Biochemist: The target is the UPF0102 protein HNR48_003027 from Pseudoteredinibacter.

Target sequence: MRRQKNTQEQGAEQERLAAGYLRQQGLQLQERNYLCPHGEIDLIMQSESEWVFVEVRSRRLSQFSTALESIGPQKQQRLLRSAEHFLASRQISDAPCRFDVVAISLLPDGRSDIEWLPNAFGA

Starting minibinder: MLFKARKLDFGEDLEAMSDDELLELFGALVVNMNRARASGDEEYLEEARALSRRYHAVRQRRMQ

Predicted starting complex, target first:
Amino acid sequence: MRRQKNTQEQGAEQERLAAGYLRQQGLQLQERNYLCPHGEIDLIMQSESEWVFVEVRSRRLSQFSTALESIGPQKQQRLLRSAEHFLASRQISDAPCRFDVVAISLLPDGRSDIEWLPNAFGA
Amino acid sequence: MLFKARKLDFGEDLEAMSDDELLELFGALVVNMNRARASGDEEYLEEARALSRRYHAVRQRRMQ
Repeated sequence: MRRQKNTQEQGAEQERLAAGYLRQQGLQLQERNYLCPHGEIDLIMQSESEWVFVEVRSRRLSQFSTALESIGPQKQQRLLRSAEHFLASRQISDAPCRFDVVAISLLPDGRSDIEWLPNAFGA
Repeated sequence: MLFKARKLDFGEDLEAMSDDELLELFGALVVNMNRARASGDEEYLEEARALSRRYHAVRQRRMQ
């Protein structure tokens, strides 16, 4: 019998795929699924010079809008507050940072299509 | 919008700011530093990083 994964298992797999992709791009994974009173951050990565806060999103094949267009003002505020909380709670004072989005689609053949949007907010 | 490239005030009194004002400043710091890095404006980036360090010190104290 084929085992059907629930939504939490699918989300965790997508976050692992995103983290692996970003590591191949030269980023280092620091935390997954950071939770605080203001919200959550899917991945916290580092480059040589920046903290990189990452939102991982599923992209449905029937929706052709960019992942950035699907992230509204309330989600952006929660991401900013959560990143602020992380930096403060870790006493990180020299904290250049950015916010990235990774959109993942499950293709019909079972492969995943990954779109990376670095610096997705504040152009 | 919290992620605005509003002009930074390097002499601003951060201790007088509300939590909401500090959050807006954080968003502005993110955007301005990223733009300065992209454009190669190292003098502005150094000033923005100094303001960022002051910002994080205030936030850390308010969390204690």

Structural biologist: Nothing here is measured in a lab; structures and outcomes alike are computer predictions.

Biochemist: What does the first round, Q60R in the binder's second helix, do?

Structural biologist: Predicted affinity is much lower. Q60 rests against target A88 and Q91, while arginine keeps only Q91. Far away, the binder's N-terminal L2 and F3 lose contacts with target Q76, Q77 and L80, so the longer, charged side chain may disturb how the whole binder sits.

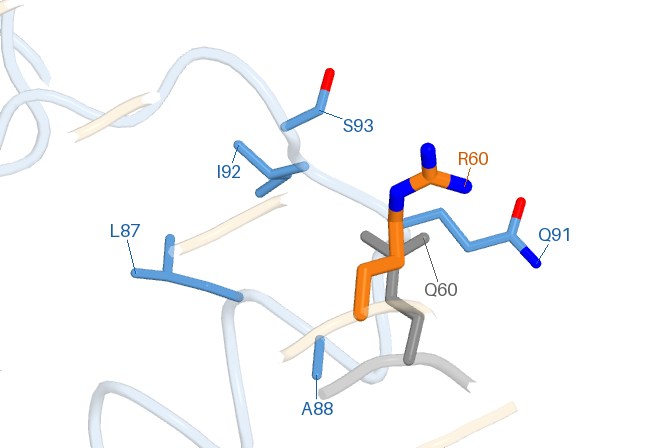
Q60R near target A88 and Q91, with the old side chain gray, the new one orange and target residues blue. Only one of the repeated predictions is pictured each time, with dashes for its possible hydrogen bonds; the discussion ignores those that don't recur across predictions.

Biochemist: What about H56Y, one turn earlier?

Structural biologist: The modelled interaction gets weaker. Histidine lies against target L87, S93 and A95. Tyrosine trades A95 for A88, and binder M63 loses target H85. The larger ring may fit this space less comfortably.

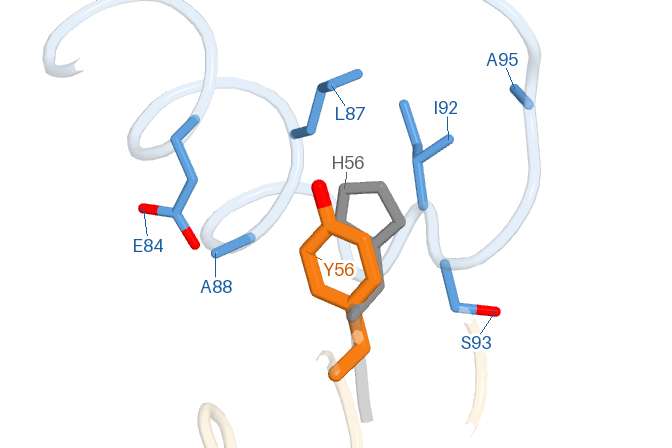
H56Y among target L87, A88, S93 and A95.

Biochemist: And L22R, R49Y and M63Q together?

Structural biologist: They are predicted to be tolerated, with no real change. Binder position 22 goes from grazing target E84 to no lasting contact. Y49 replaces a salt bridge to target D94 with a hydrogen bond to E50, still touching P96. Q63 keeps only A88 of methionine's target partners H85, A88 and S89. The binder also shifts, so gains and losses may cancel. The starting sequence remains the working design.

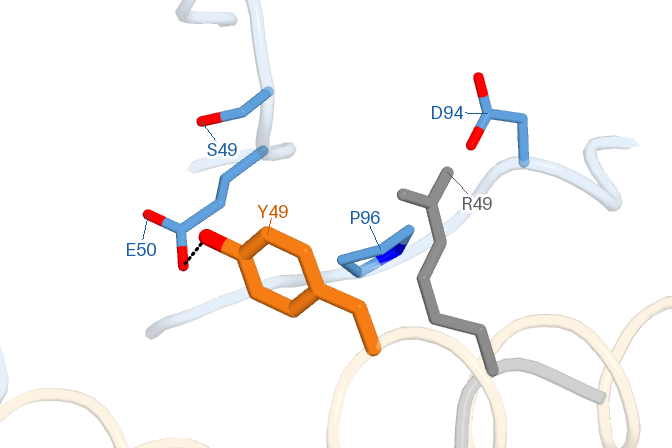
R49Y beside target E50, D94 and P96.

Biochemist: R37K, in the first helix, keeps the charge. How does it fare?

Structural biologist: It is predicted to be very damaging. Arginine hydrogen-bonds to target S49, lies against E50 and forms a salt bridge with it. Lysine retains only the salt bridge, and the binder's N-terminus loses contacts too. Arginine's broad guanidinium group apparently offers more than charge.

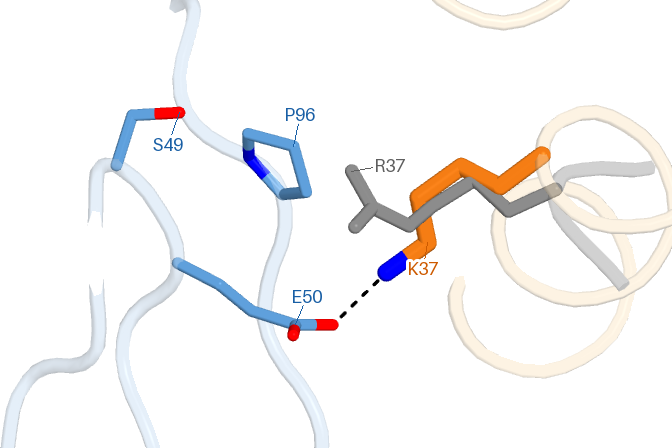
R37K next to target S49 and E50.

Biochemist: Next come L2P, F3Y and V30E.

Structural biologist: Predicted affinity falls sharply, and the binder has no reliable placement. Originally, L2 touches target Q77 and L80, F3 sits among Q76, L80, F99 and F121, and V30 meets C97 and F99. Bringing a hydroxyl and a charge to this largely hydrophobic patch could be costly, as could proline's rigidity, but the three can't be separated.

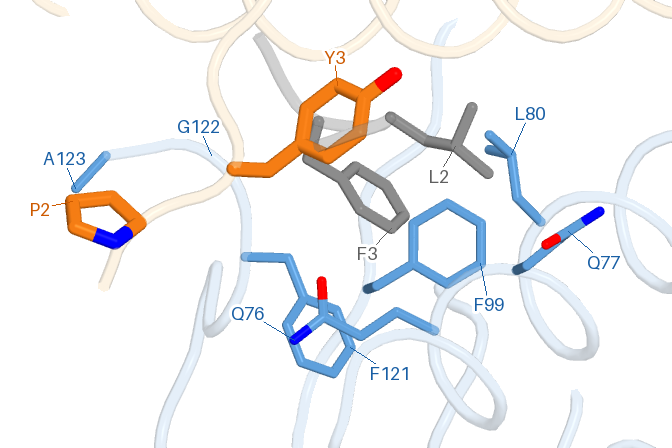
F3Y and L2P, laid onto the earlier design's pose, near target Q77, L80, F99 and F121.

Biochemist: What happens with F26V and R53K?

Structural biologist: The modelled interaction becomes far weaker, again without a trustworthy pose. Binder F26 spans target L80, E84, L87 and C97, while R53 leans on D94. Valine is probably too short to cover what the ring does, though it isn't tested alone.

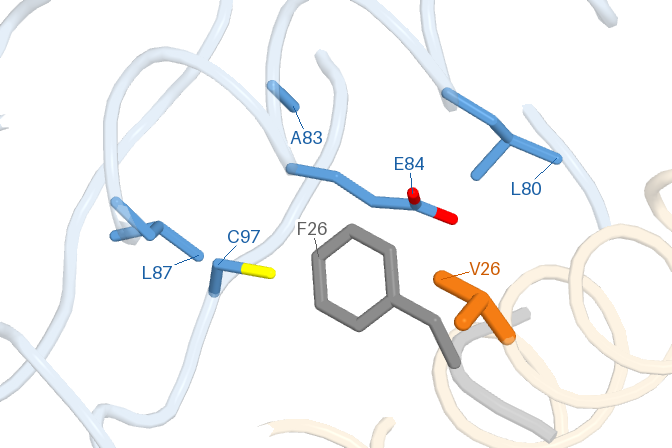
F26V with target L80, E84, L87 and C97.

Biochemist: And R35A, in the first helix?

Structural biologist: That is predicted to be advantageous, and it enters the working design. Arginine's hydrogen bond to the backbone of target A123 disappears, and alanine makes no lasting contact. However, binder M33 now rests on target P96, and binder N34 on target N119. Removing a long, flexible side chain may let its neighbors settle closer.

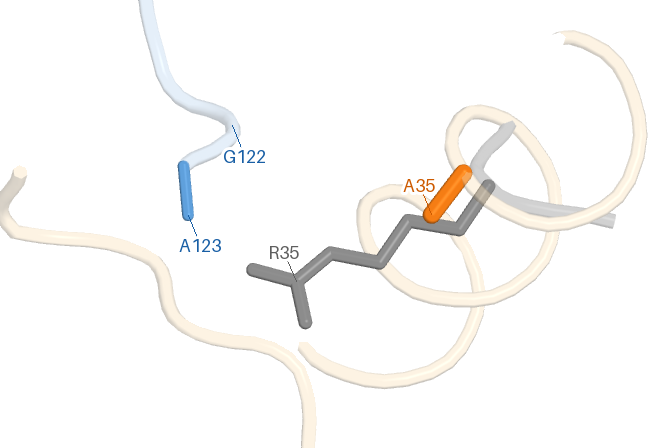
R35A near target G122 and A123.

Biochemist: On that background, what do V31F and Q60M do?

Structural biologist: They lower predicted affinity a great deal. Binder V31 touches target G122, but phenylalanine finds no stable partner. Q60 now hydrogen-bonds to the backbone of target I92, which methionine's side chain cannot do, and M60 also loses A88, keeping just Q91. Either mutation could be responsible.

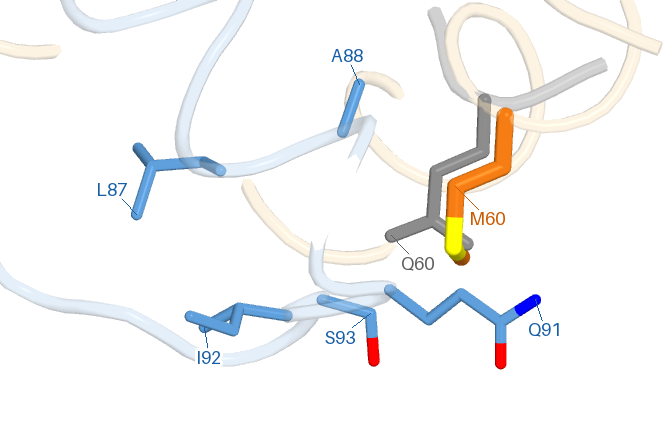
Q60M among target A88, Q91 and I92.

Biochemist: How about Y55E, in the second helix?

Structural biologist: It is predicted to do heavy damage. Tyrosine lies against target E84 and hydrogen-bonds to it, whereas glutamate puts one negative charge beside another. Binder Q60 also loses its bond to target I92. Lost contacts and repulsion plausibly both count in this setting.

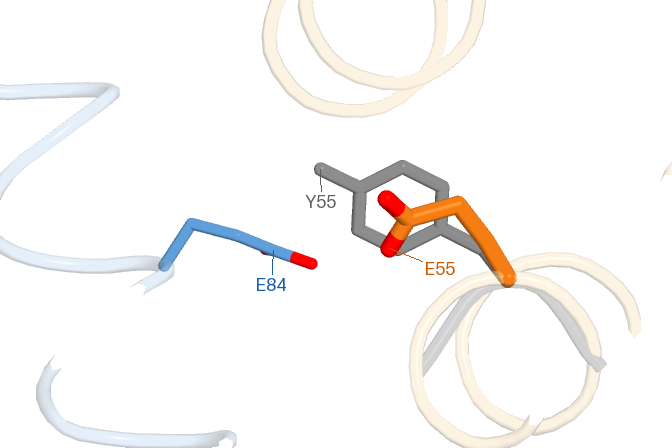
Y55E beside target E84.

Biochemist: Then F26I with S52G?

Structural biologist: Predicted affinity is far lower, and the placement becomes uncertain. In the working design, F26 covers target L80, A83, E84 and C97, while S52 only brushes S93. Isoleucine is hydrophobic but lacks the ring's reach, and glycine tends to destabilize helices, so both are suspects.

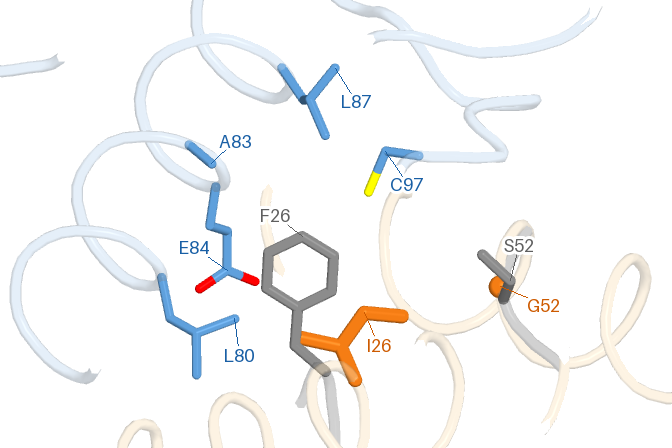
F26I and S52G, laid onto the earlier design's pose, with target L80, A83, E84 and C97.

Biochemist: What if the only mutation is S52M?

Structural biologist: The modelled interaction weakens greatly. Serine's faint contact with target S93 goes, methionine finds no steady replacement, and binder R37 stops lying against target E50. Those small changes don't really explain so large a drop.

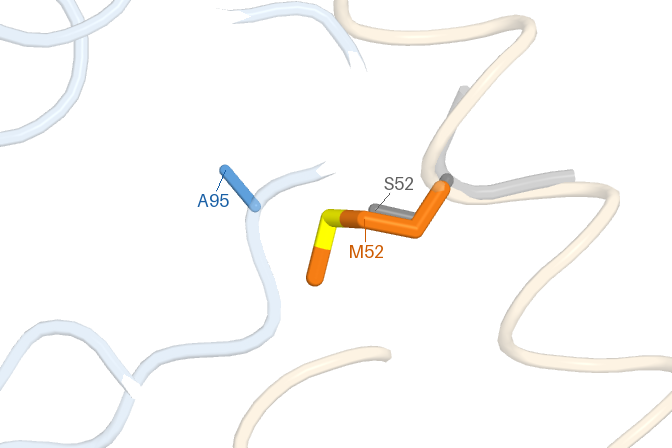
S52M near target A95.

Biochemist: What comes of combining Y55E, H56I and Q60R?

Structural biologist: Predicted affinity is higher, and all three join R35A in the working design. Isoleucine touches target L87, A88 and S93, giving up histidine's A95. R60 hydrogen-bonds to the backbone of target A88 and S89 instead of I92, while resting on A88 and Q91. Binder R59 gains target A88 too. E55 still sits beside the like charge of target E84.

Biochemist: Yet Y55E and Q60R each fare badly alone.

Structural biologist: Yes, so context matters. Perhaps the compact, hydrophobic isoleucine lets R60 reach the end of the target helix, where backbone carbonyls welcome a positive hydrogen-bond donor. But H56I is never tested alone, so the credit belongs to the combination.

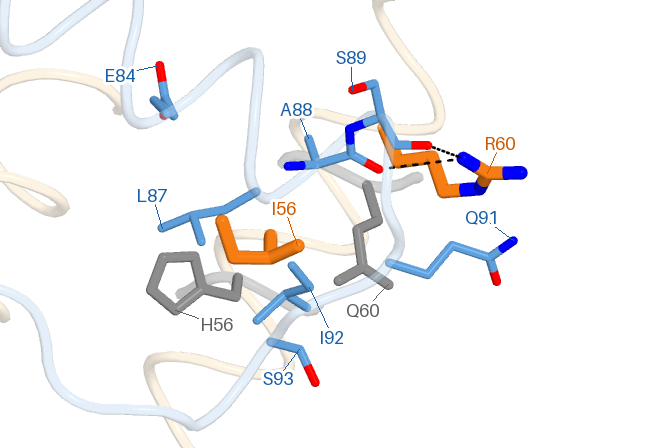
Q60R and H56I with target L87, A88, S89, Q91 and S93.

Biochemist: And R53K by itself?

Structural biologist: Predicted affinity is essentially unchanged, so it isn't kept. Arginine touches target S93 and D94, with a salt bridge to D94. The lysine variant gives up D94 but stays against S93, adding a hydrogen bond between the two backbones. That salt bridge seems dispensable.

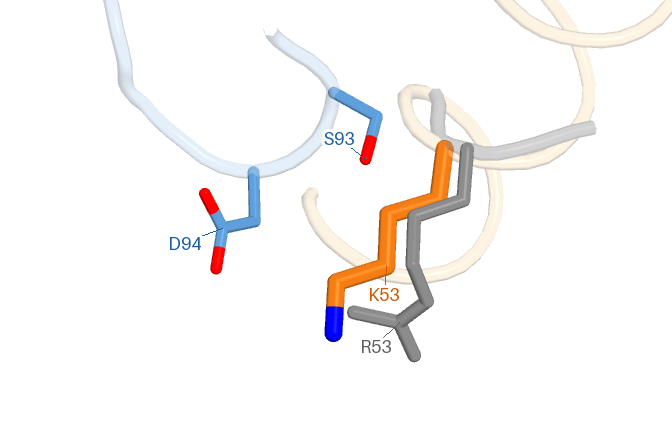
R53K beside target S93 and D94.

Biochemist: What do S52F, E55Q and I56Y do together?

Structural biologist: They make the modelled interaction much weaker. F52 reaches target S93 and D94, and Q55 removes the like-charge pairing with E84 without forming a lasting contact. Y56 loses isoleucine's contact with target L87, and binder F26, R59 and M63 each lose a partner. Tyrosine at 56 also lowers predicted affinity by itself earlier, which suggests crowding, though F52 could contribute.

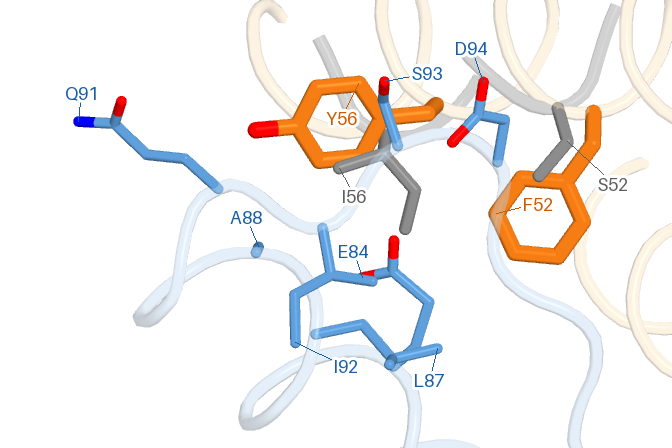
I56Y and S52F near target L87, A88, S93 and D94.

Biochemist: How does S52M paired with R53K turn out?

Structural biologist: The modelled interaction gets stronger, and both are carried into the working design. Methionine now rests on target A95, where serine only grazed S93. K53 touches target D94 without arginine's salt bridge or S93 contact. Binder M33 and N34 regain contacts with target P96 and N119 that the triple mutation had cost them.

Biochemist: Why would methionine behave differently now?

Structural biologist: Possibly because H56I leaves target A95 uncovered, offering a small hydrophobic surface, or because lysine makes room. Both the background and the neighbor differ from the earlier S52M round, so neither explanation is established.

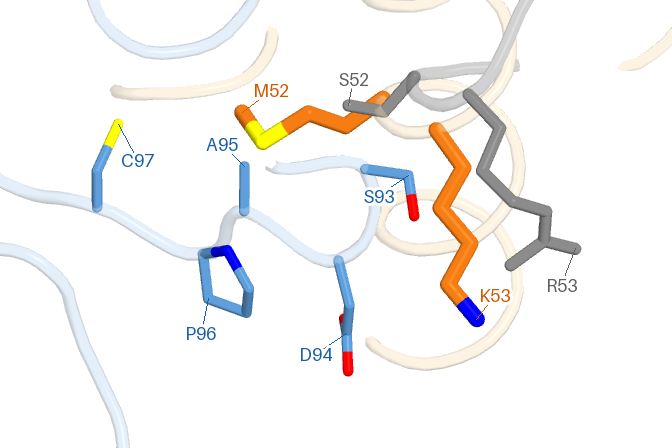
R53K and S52M along target S93, D94 and A95.

Biochemist: What about L22R alone?

Structural biologist: It is predicted to be damaging. Leucine and arginine both merely skim target E84, so the opposite charges yield no salt bridge. Binder V30 even gains target C97. The contacts don't account for this decline.

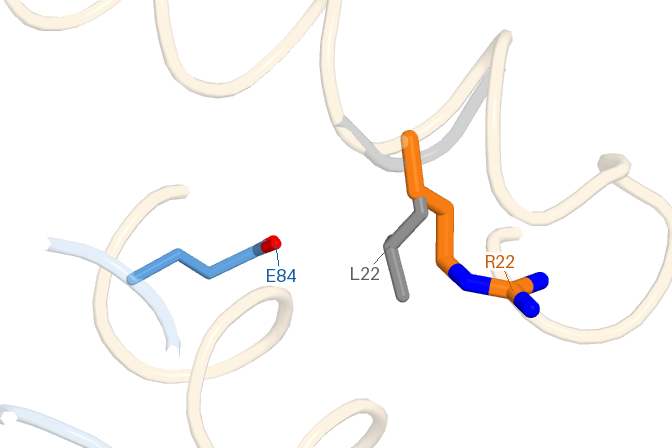
L22R near target E84.

Biochemist: And F26H, R37K and I56F?

Structural biologist: Predicted affinity drops steeply, with no dependable pose. Histidine puts a smaller, polar ring where F26 covers target L80, A83, E84, L87 and C97. Lysine replaces the arginine paired with target E50, a swap already predicted to be damaging alone. Phenylalanine adds bulk where I56 meets target L87 and A88. All three could contribute.

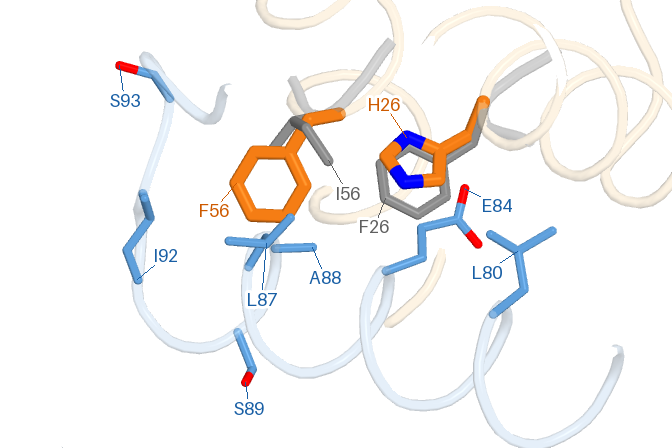
F26H and I56F, laid onto the earlier design's pose, with target L80, E84, L87 and A88.

Biochemist: What happens with L23H and R60H?

Structural biologist: The modelled interaction weakens. L23 lies against target L80, R81 and E84; histidine keeps the first two and hydrogen-bonds to Q77 and E84. H60 hydrogen-bonds to target Q91 and the A88 backbone, but loses arginine's packing against A88. Meanwhile binder L2 loses target L80, and F26 loses A83 and C97. The new polar bonds apparently don't repay the lost packing.

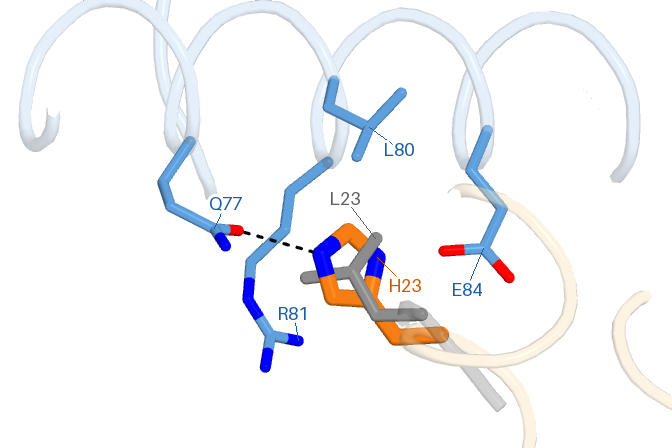
L23H among target Q77, L80, R81 and E84.

Biochemist: Which design comes out best overall?

Structural biologist: The one carrying R35A, S52M, R53K, Y55E, H56I and Q60R. Its predicted affinity is far higher than the starting design's, and its interface is modelled with confidence.

Final sequence: MLFKARKLDFGEDLEAMSDDELLELFGALVVNMNAARASGDEEYLEEARALMKREIAVRRRRMQ

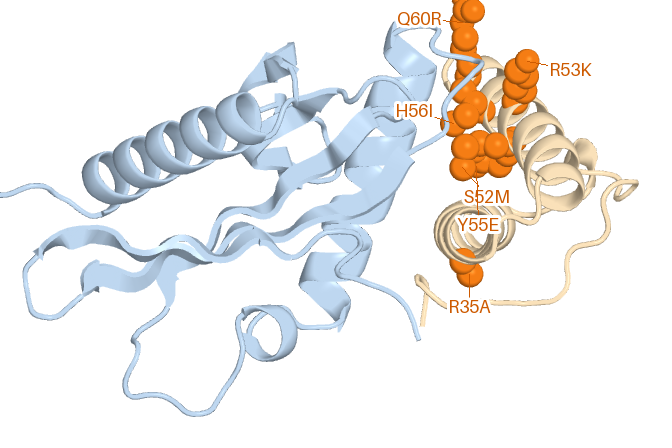
The final complex, with the target pale blue, the binder pale orange and side chains that differ from the start as orange spheres.

Biochemist: So what does this target want from a binder?

Structural biologist: The predictions favor hydrophobic coverage of target L80, L87, C97, F99 and F121, supplied by binder L2, F3, L23, F26 and V30. F26 appears central: every variant replacing it loses a reliable pose, although each carries other mutations too.

Around that core, they favor arginine at binder 37 against target E50, and a small residue at 35, with M33 and N34 meeting target P96 and N119. The second helix does best with M52 on target A95 alongside K53, compact I56 on L87 and A88, and R60 on A88 and Q91. Binder R49 and R59 form salt bridges with target D94 and E84, and M63 covers H85, A88 and S89.

The predictions argue against smaller or polar residues in the hydrophobic patch, large aromatic rings at 56, lysine at 37, and trading packing for hydrogen bonds. M52, E55 and R60 are favored only in combination, since each lowers predicted affinity when introduced alone, so neighboring positions on that helix are best judged together.